The target is the HTH-type transcriptional regulator ImmR from Clostridium, possibly just one domain of it.

Target sequence: MNNINYIDIGKRIKAERERNGLTREKFSELVSISPTYLSQIELGQRHPSLPTTIKIASTLHISLDFLVYGERALNVNKDDLIDIINHAHEKDLYVLKEILTAILPSVKY

Starting nanobody, numbered sequentially along its chain: QVQLQESGGGLVQPGGSLRLSCAASGSSISFYIMGWYRQAPGKQRELVAAINRRNIAFYADSVKGRFTISRDNAKNTVYLQMNSLKPEDTAVYYCTANERGTDDDYWGQGTQVTVSS

Backbone model:
């Protein structure tokens, strides 16, 4: 059974392209495909190859997992947590450590 | 309507650097997706770089890692820092502005960049 929804992938591509303010013409040029092919991908009428999908995701600065599955795993990305820690003040790192240490043993599947 | 004027082009040796500027008038660049295109003689115009209203930059593969687009909304100016220049970068460089929701770009008159020994 295939869990890939190409209509949803196309909608996410269109939404992310528009969020970045890119026209189909500009974006198709950045990813080296025709504007017509991009339109078909965005409508879910054509299924992009894996290389094209990777190029689209990298150009939009999104992960391949997000592009394929969306916010399906609306869990906290490990990179997001690392960014929070890296930008925290030194005085707050101890508090963050104590909070995480107290909470993590309690988390169960 | 926005008017765009490029400057900073010139002759440079391979491996050298240039910084192009695009001064805008008539409207604030904060309303536009700003970009740089280039056109070599006998070739099609190609997108080099774009920067959106949230300061996120996009680059053609041929210039990634060598060119940096930036904008200064307070000075109403867009820049293209070009490092590690190669002879194939020789072209007329055009600044562009695209208003969200339209397919039409506003274009400057262009500035020549020549990379030659």
């Amino acid at each position: 059974m295939n869990n890939i929804n190409y209509i949803d992938i196309g909608k996410r591509i269109k939404a992310e392209r528009e969020r970045n303010g890119l026209t189909r013409e500009k974006f198709s040029e950045l990813v080296s495909i025709s504007p017509t092919y991009l339109s078909q991908i965005e409508l879910g009428q054509r299924h992009p190859s894996l290389p094209t999908t990777i190029k689209i995701a990298s150009t939009l600065h999104i992960s391949l997992d997000f592009l394929v599955y969306g916010e399906r795993a609306l869990n906290v990305n490990k990179d997001d947590l690392i960014d929070i820690i890296n930008h925290a003040h030194e005085k707050d790192l101890y508090v963050l450590k104590e909070i995480l240490t107290a909470i993590l043993p309690s988390v169960k599947y | 309507q926005v008017q765009l004027q490029e400057s900073g082009g010139g002759l440079v040796q391979p491996g050298g650097s240039l910084r192009l500027s695009c001064a805008a008038s008539g409207s604030s660049i904060s309303f536009y997706i700003m970009g740089w295109y280039r056109q070599a003689p006998g070739k099609q115009r190609e997108l080099v770089a774009a920067i959106n209203r949230r300061n996120i930059a996009f680059y053609a593969d041929s210039v990634k890692g060598r060119f940096t687009i930036s904008r200064d909304n307070a000075k109403n100016t867009v820049y293209l820092q070009m490092n590690s220049l190669k002879p194939e970068d020789t072209a007329v460089y055009y600044c562009t502005a695209n208003e969200r929701g339209t397919d039409d770009d506003y274009w400057g008159q262009g500035t020549q960049v020549t990379v030659s020994s």

The structures and effects on binding described here are computed, so they are educated guesses rather than measurements.

Step 1. What happens on changing the binder's alanine 57 to tyrosine? This CDR2 residue hydrogen-bonds through its backbone to the target's His61.

Result: The change is predicted to be very harmful, and the starting design remains the parent, the best design so far. No reliable binding arrangement emerges. A backbone bond needs no large side chain, and the ring may disturb the loop that presents it.

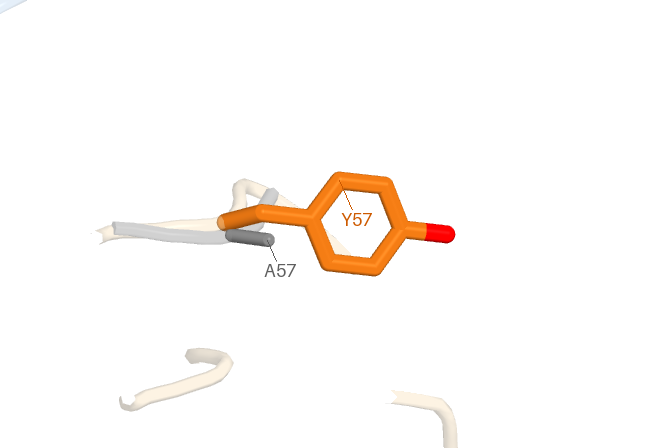
Alanine 57 to tyrosine, overlaid on the parent's pose, with the old side chain gray and the new one orange; target residues, blue in these close-ups, are too distant to appear. In every panel, a dashed line is a polar contact in that particular model; a bond that most other predictions lack is treated as absent in the text.

Step 2. How does the binder respond to changing isoleucine 33 to leucine, alanine 57 to valine and arginine 100 to glycine together? Ile33 in CDR1 rests against the target's Gly21, Ala57 makes its backbone bond, and Arg100 in CDR3 has no lasting target contact.

Result: The combination is predicted to be helpful and becomes the parent. Leu33 lies against the target's Leu22 and Lys26, Val57 keeps the bond to His61, and Gly100 makes no lasting contact either. Leucine's branching may suit the greasy parts of those target side chains, but no single change can take the credit.

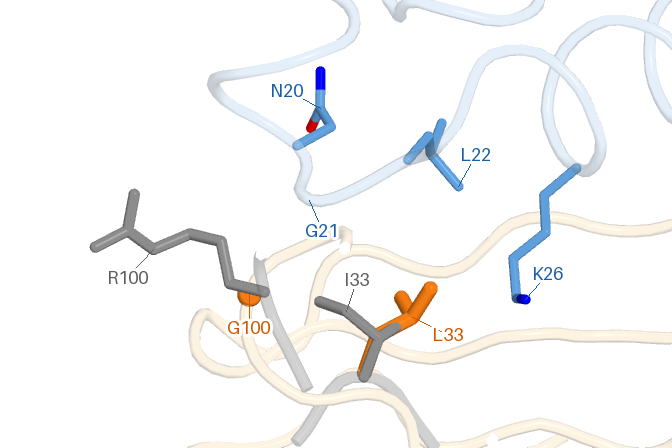
Isoleucine 33 to leucine and arginine 100 to glycine, with the target's Asn20, Gly21, Leu22 and Lys26.

Step 3. What does changing phenylalanine 58 to tyrosine do? This CDR2 ring nestles against the target's Asn20, Leu22, Leu30 and His61.

Result: The added hydroxyl is predicted to be very harmful, leaving the binder's placement uncertain, so Phe58 stays. The partly greasy site may offer the hydroxyl neither room nor a hydrogen-bond partner.

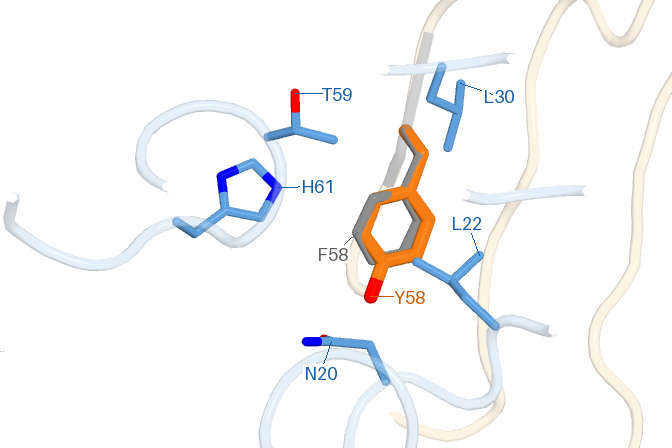
Phenylalanine 58 to tyrosine, overlaid on the parent's pose, with the target's Asn20, Leu22, Leu30, Thr59 and His61.

Step 4. What about phenylalanine 58 to alanine, glycine 100 to asparagine and aspartate 103 to asparagine? Of these binder residues, only Phe58 touches the target consistently; the other two lie in CDR3.

Result: Together they are predicted to be severely harmful and are dropped. No dependable complex forms in the prediction. Losing the ring is a plausible cause, though the CDR3 changes could contribute.

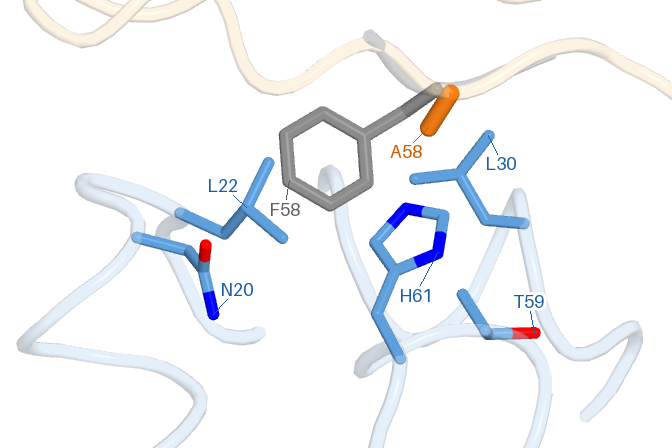
Phenylalanine 58 to alanine, overlaid on the parent's pose, beside the target's Asn20, Leu22, Leu30, Thr59 and His61.

Step 5. How does phenylalanine 58 to isoleucine fare? A branched hydrocarbon replaces the ring beside the target's Leu22 and Leu30.

Result: Isoleucine is predicted to be very harmful, and the parent stands. The binder has no convincing position on the target, which suggests that being hydrophobic is not enough here.

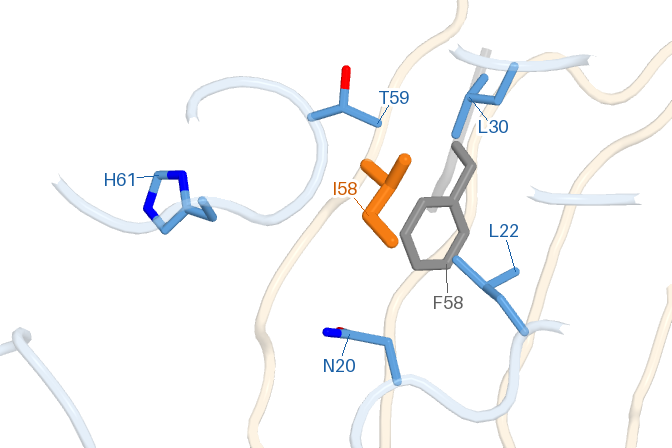
Phenylalanine 58 to isoleucine, with the target's Asn20, Leu22, Leu30, Thr59 and His61.

Step 6. And phenylalanine 58 to leucine? Leucine branches at the same carbon as the ring that touches those target leucines.

Result: This too is predicted to be highly harmful and is discarded. Docking is again uncertain, perhaps because leucine lacks the reach and flat face needed to span the patch.

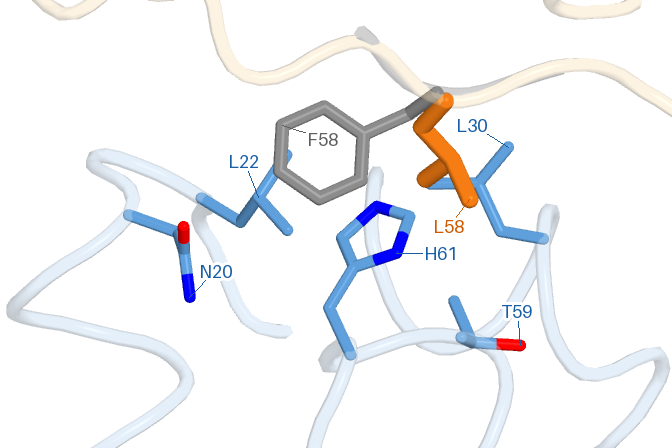
Phenylalanine 58 to leucine, overlaid on the parent's pose, among the target's Asn20, Leu22, Leu30, Thr59 and His61.

Step 7. What follows from changing phenylalanine 58 to asparagine? The ring's target neighbors include the polar Asn20 and His61 as well as the leucines.

Result: The amide is predicted to be very harmful, with no trustworthy pose, and Phe58 is retained. Any hydrogen bonds it could offer probably cannot repay the lost packing.

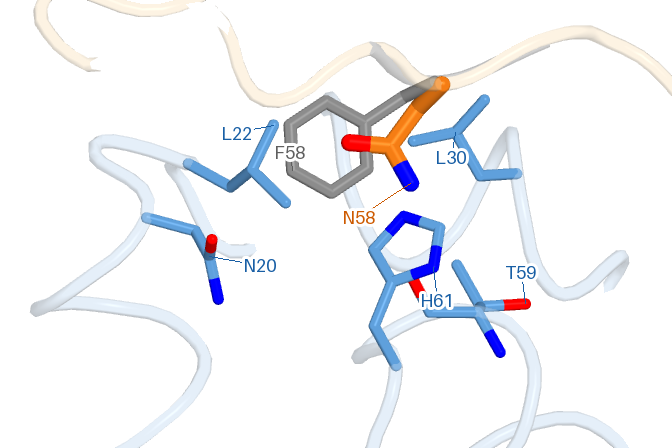
Phenylalanine 58 to asparagine, overlaid on the parent's pose, near the target's Asn20, Leu22, Leu30, Thr59 and His61.

Step 8. What is the effect of aspartate 105 to phenylalanine? In CDR3, Asp105 forms a salt bridge with the target's Lys26.

Result: The swap is predicted to be strongly harmful and is set aside. The binder no longer settles in a clear position. An uncharged ring cannot make the salt bridge, which may help anchor CDR3.

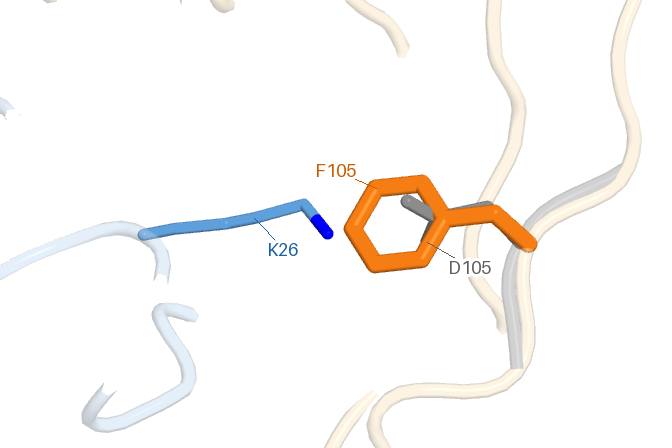
Aspartate 105 to phenylalanine, overlaid on the parent's pose, with the target's Lys26.

Step 9. How does threonine 102 to isoleucine turn out? This CDR3 residue only grazes the target's Thr23.

Result: The change is predicted to be very harmful, so Thr102 stays. The modelled complex becomes unreliable, a loss that so light a contact does not explain.

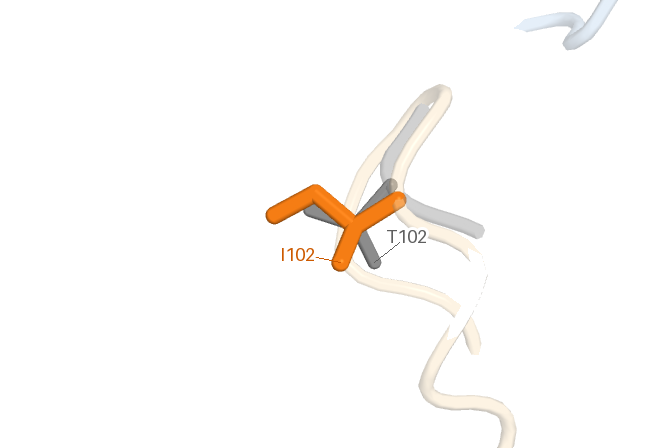
Threonine 102 to isoleucine, overlaid on the parent's pose, with no target residue near enough to draw.

Step 10. What comes of asparagine 52 to aspartate, isoleucine 56 to serine and phenylalanine 58 to glycine, all in CDR2? Asn52 hydrogen-bonds to the backbone and side chain of the target's Asn20. Ile56 brushes the target's Asn20 and His61, and Phe58 covers its usual patch.

Result: This set is predicted to be severely harmful and is not kept. No credible pose appears. Glycine removes the ring, and aspartate lacks asparagine's hydrogen-bond donor, but their effects cannot be separated from each other or from the serine's.

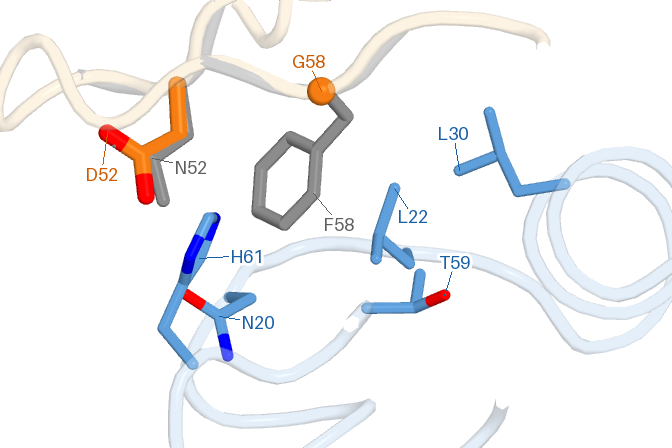
Phenylalanine 58 to glycine and asparagine 52 to aspartate, overlaid on the parent's pose, with the target's Asn20, Leu22, Leu30, Thr59 and His61.

Step 11. What about phenylalanine 58 to serine alone? A small polar group takes the place of the ring against the target's Leu22 and Leu30.

Result: Serine is predicted to be very harmful, and the parent is unchanged. The binder's placement is unresolved. Since larger, smaller, greasy and polar replacements all fare badly, the site seems to need phenylalanine's particular shape and nonpolar surface.

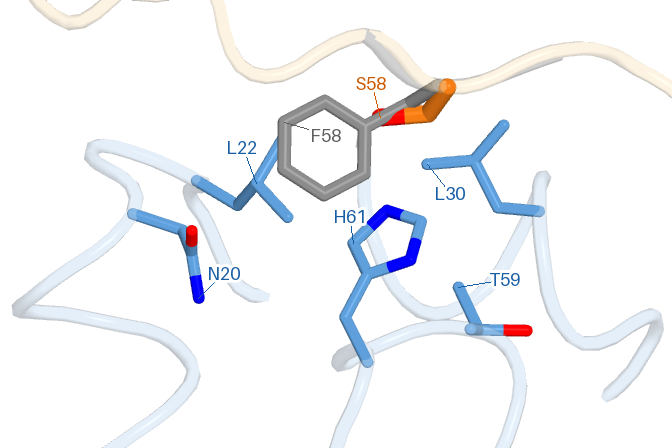
Phenylalanine 58 to serine, overlaid on the parent's pose, facing the target's Asn20, Leu22, Leu30, Thr59 and His61.

Step 12. What does asparagine 98 to arginine do? Asn98, in CDR3, makes only glancing contact with the target's Lys26.

Result: Arginine is predicted to be highly harmful and is left behind. No well-defined complex results. A long, positive side chain might repel Lys26 or crowd its salt bridge with the binder's Asp105.

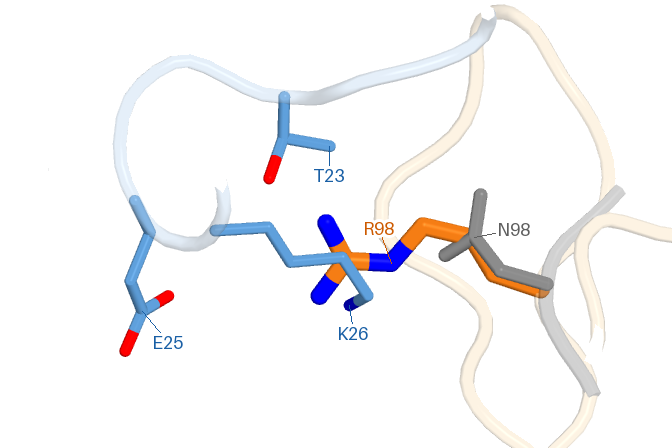
Asparagine 98 to arginine, overlaid on the parent's pose, with the target's Thr23, Glu25 and Lys26.

Step 13. How does glycine 101 to leucine fare? This CDR3 glycine just skims the target's Gly21 and Thr23.

Result: The change is predicted to be helpful, and this design becomes the parent. Leu101 presses against the target's Glu18, Gly21 and Leu22. It probably fills space that glycine leaves empty, helped by the target's Gly21 having no side chain to block it.

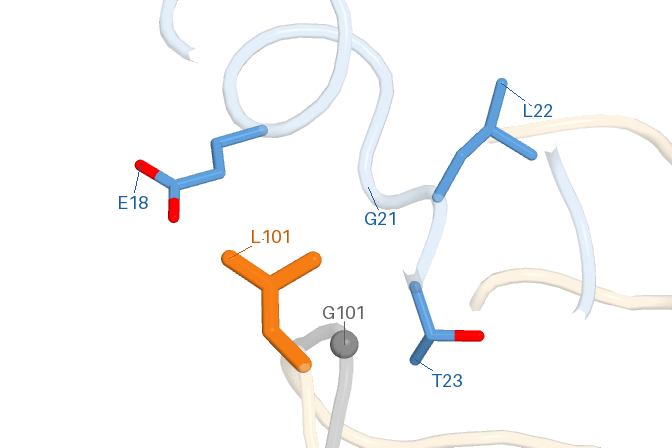
Glycine 101 to leucine, with the old binder overlaid on the new pose, beside the target's Glu18, Gly21, Leu22 and Thr23.

Step 14. What happens with glycine 100 to aspartate, aspartate 103 to leucine and aspartate 105 to glutamate? Gly100 has no lasting contact, Asp103 sits near the target's similarly charged Glu25, and Asp105 pairs with the target's Lys26.

Result: The trio is predicted to be very harmful and is dropped. The binding arrangement becomes doubtful despite the removal of a possible repulsion. Lost flexibility at 100 or a longer acid at 105 could be responsible, but no change is isolated.

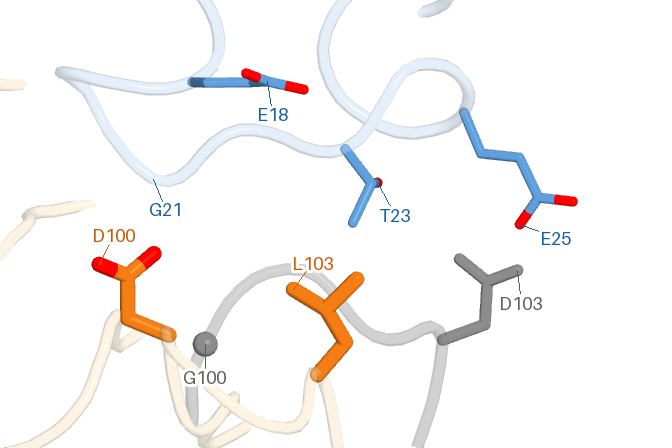
Aspartate 103 to leucine and glycine 100 to aspartate, overlaid on the parent's pose, with the target's Glu18, Gly21, Thr23 and Glu25.

Step 15. What is the effect of valine 57 to alanine, the starting residue? Val57 holds the backbone hydrogen bond to the target's His61.

Result: Returning to alanine is predicted to be helpful, giving a new parent. The bond persists, while the binder's Ile56 stops packing against His61, so the contacts do not explain the gain. A small side chain may let CDR2 sit more comfortably, which also fits the tyrosine result. The benefit in step 2 therefore probably comes from position 33, position 100 or both.

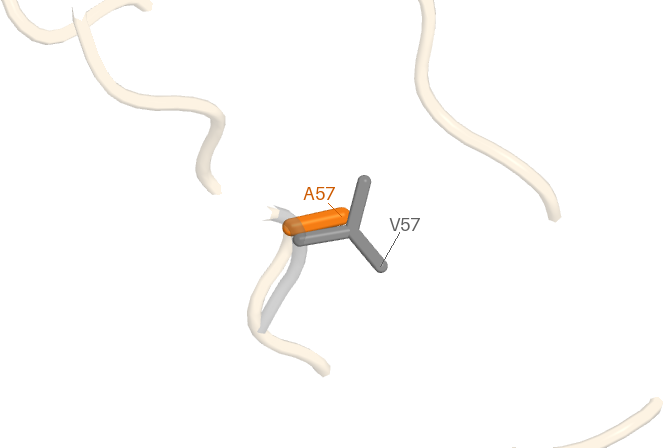
Valine 57 to alanine, with no target residue close enough to draw.

Step 16. How does the binder respond to phenylalanine 58 to tyrosine, tyrosine 59 to tryptophan and threonine 102 to valine? Phe58 covers the target's Asn20, Leu22, Leu30 and His61, while Tyr59 and Thr102 lightly touch the target's Leu30 and Thr23, respectively.

Result: The combination is predicted to be severely harmful, with no reliable pose, and the parent stands. Tyr58 fares as badly by itself in step 3, so little can be inferred about the other two changes.

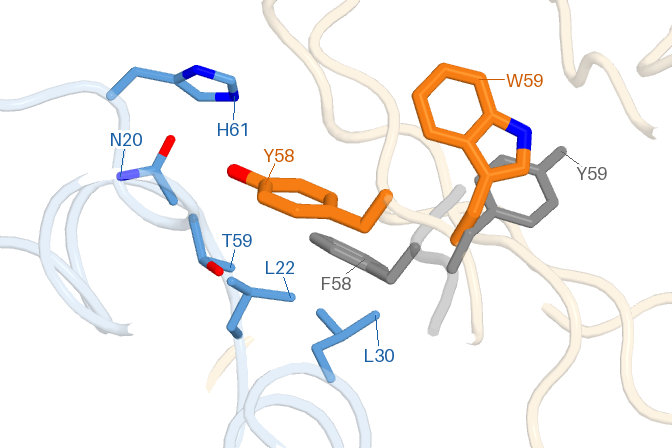
Phenylalanine 58 to tyrosine and tyrosine 59 to tryptophan, overlaid on the parent's pose, with the target's Asn20, Leu22, Leu30, Thr59 and His61.

The best design overall comes from step 15. It carries isoleucine 33 to leucine, arginine 100 to glycine and glycine 101 to leucine. Its interface is modelled with confidence, and it is predicted to be far better than the start.

Final nanobody: QVQLQESGGGLVQPGGSLRLSCAASGSSISFYLMGWYRQAPGKQRELVAAINRRNIAFYADSVKGRFTISRDNAKNTVYLQMNSLKPEDTAVYYCTANEGLTDDDYWGQGTQVTVSS

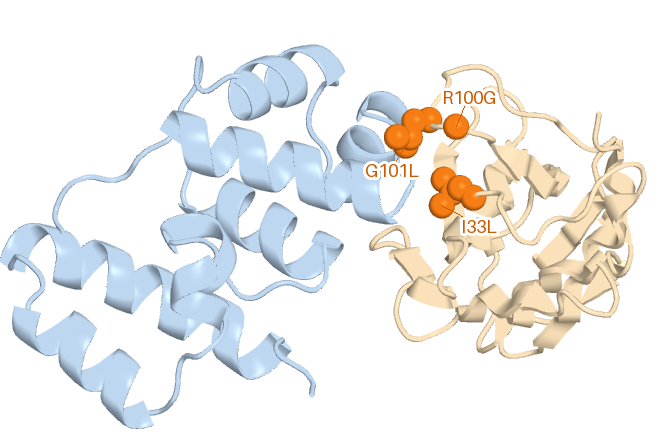
The whole final complex, with the target pale blue, the binder pale orange and side chains that differ from the start as orange spheres.

For this target, the predictions favor nonpolar side chains gathered around its Leu22. The binder's Phe58 covers that residue along with Asn20, Leu30 and His61. Leu101 adds packing on the target's Glu18, Gly21 and Leu22, and Leu33, never tested alone, lies on Gly21, Leu22 and Lys26. The framework's Tyr37 and Leu47 also meet the target's Lys26, with Leu47 extending to Glu29 and Leu30.

Polar contacts surround this core. The favored design keeps the binder's Asn52 and Arg54 hydrogen-bonded to the target's Asn20 and the backbone of its Arg19, and a small alanine at 57 bonded through its backbone to the target's His61. Its Asp105 and Asp61 pair with the target's Lys26 and Lys55, although Asp61 is untested.

The predictions argue against replacing Phe58, even with tyrosine or leucine, and against bulk at 57, arginine at 98, isoleucine at 102 or phenylalanine at 105. Even a position that hardly touches the target may not be free to vary.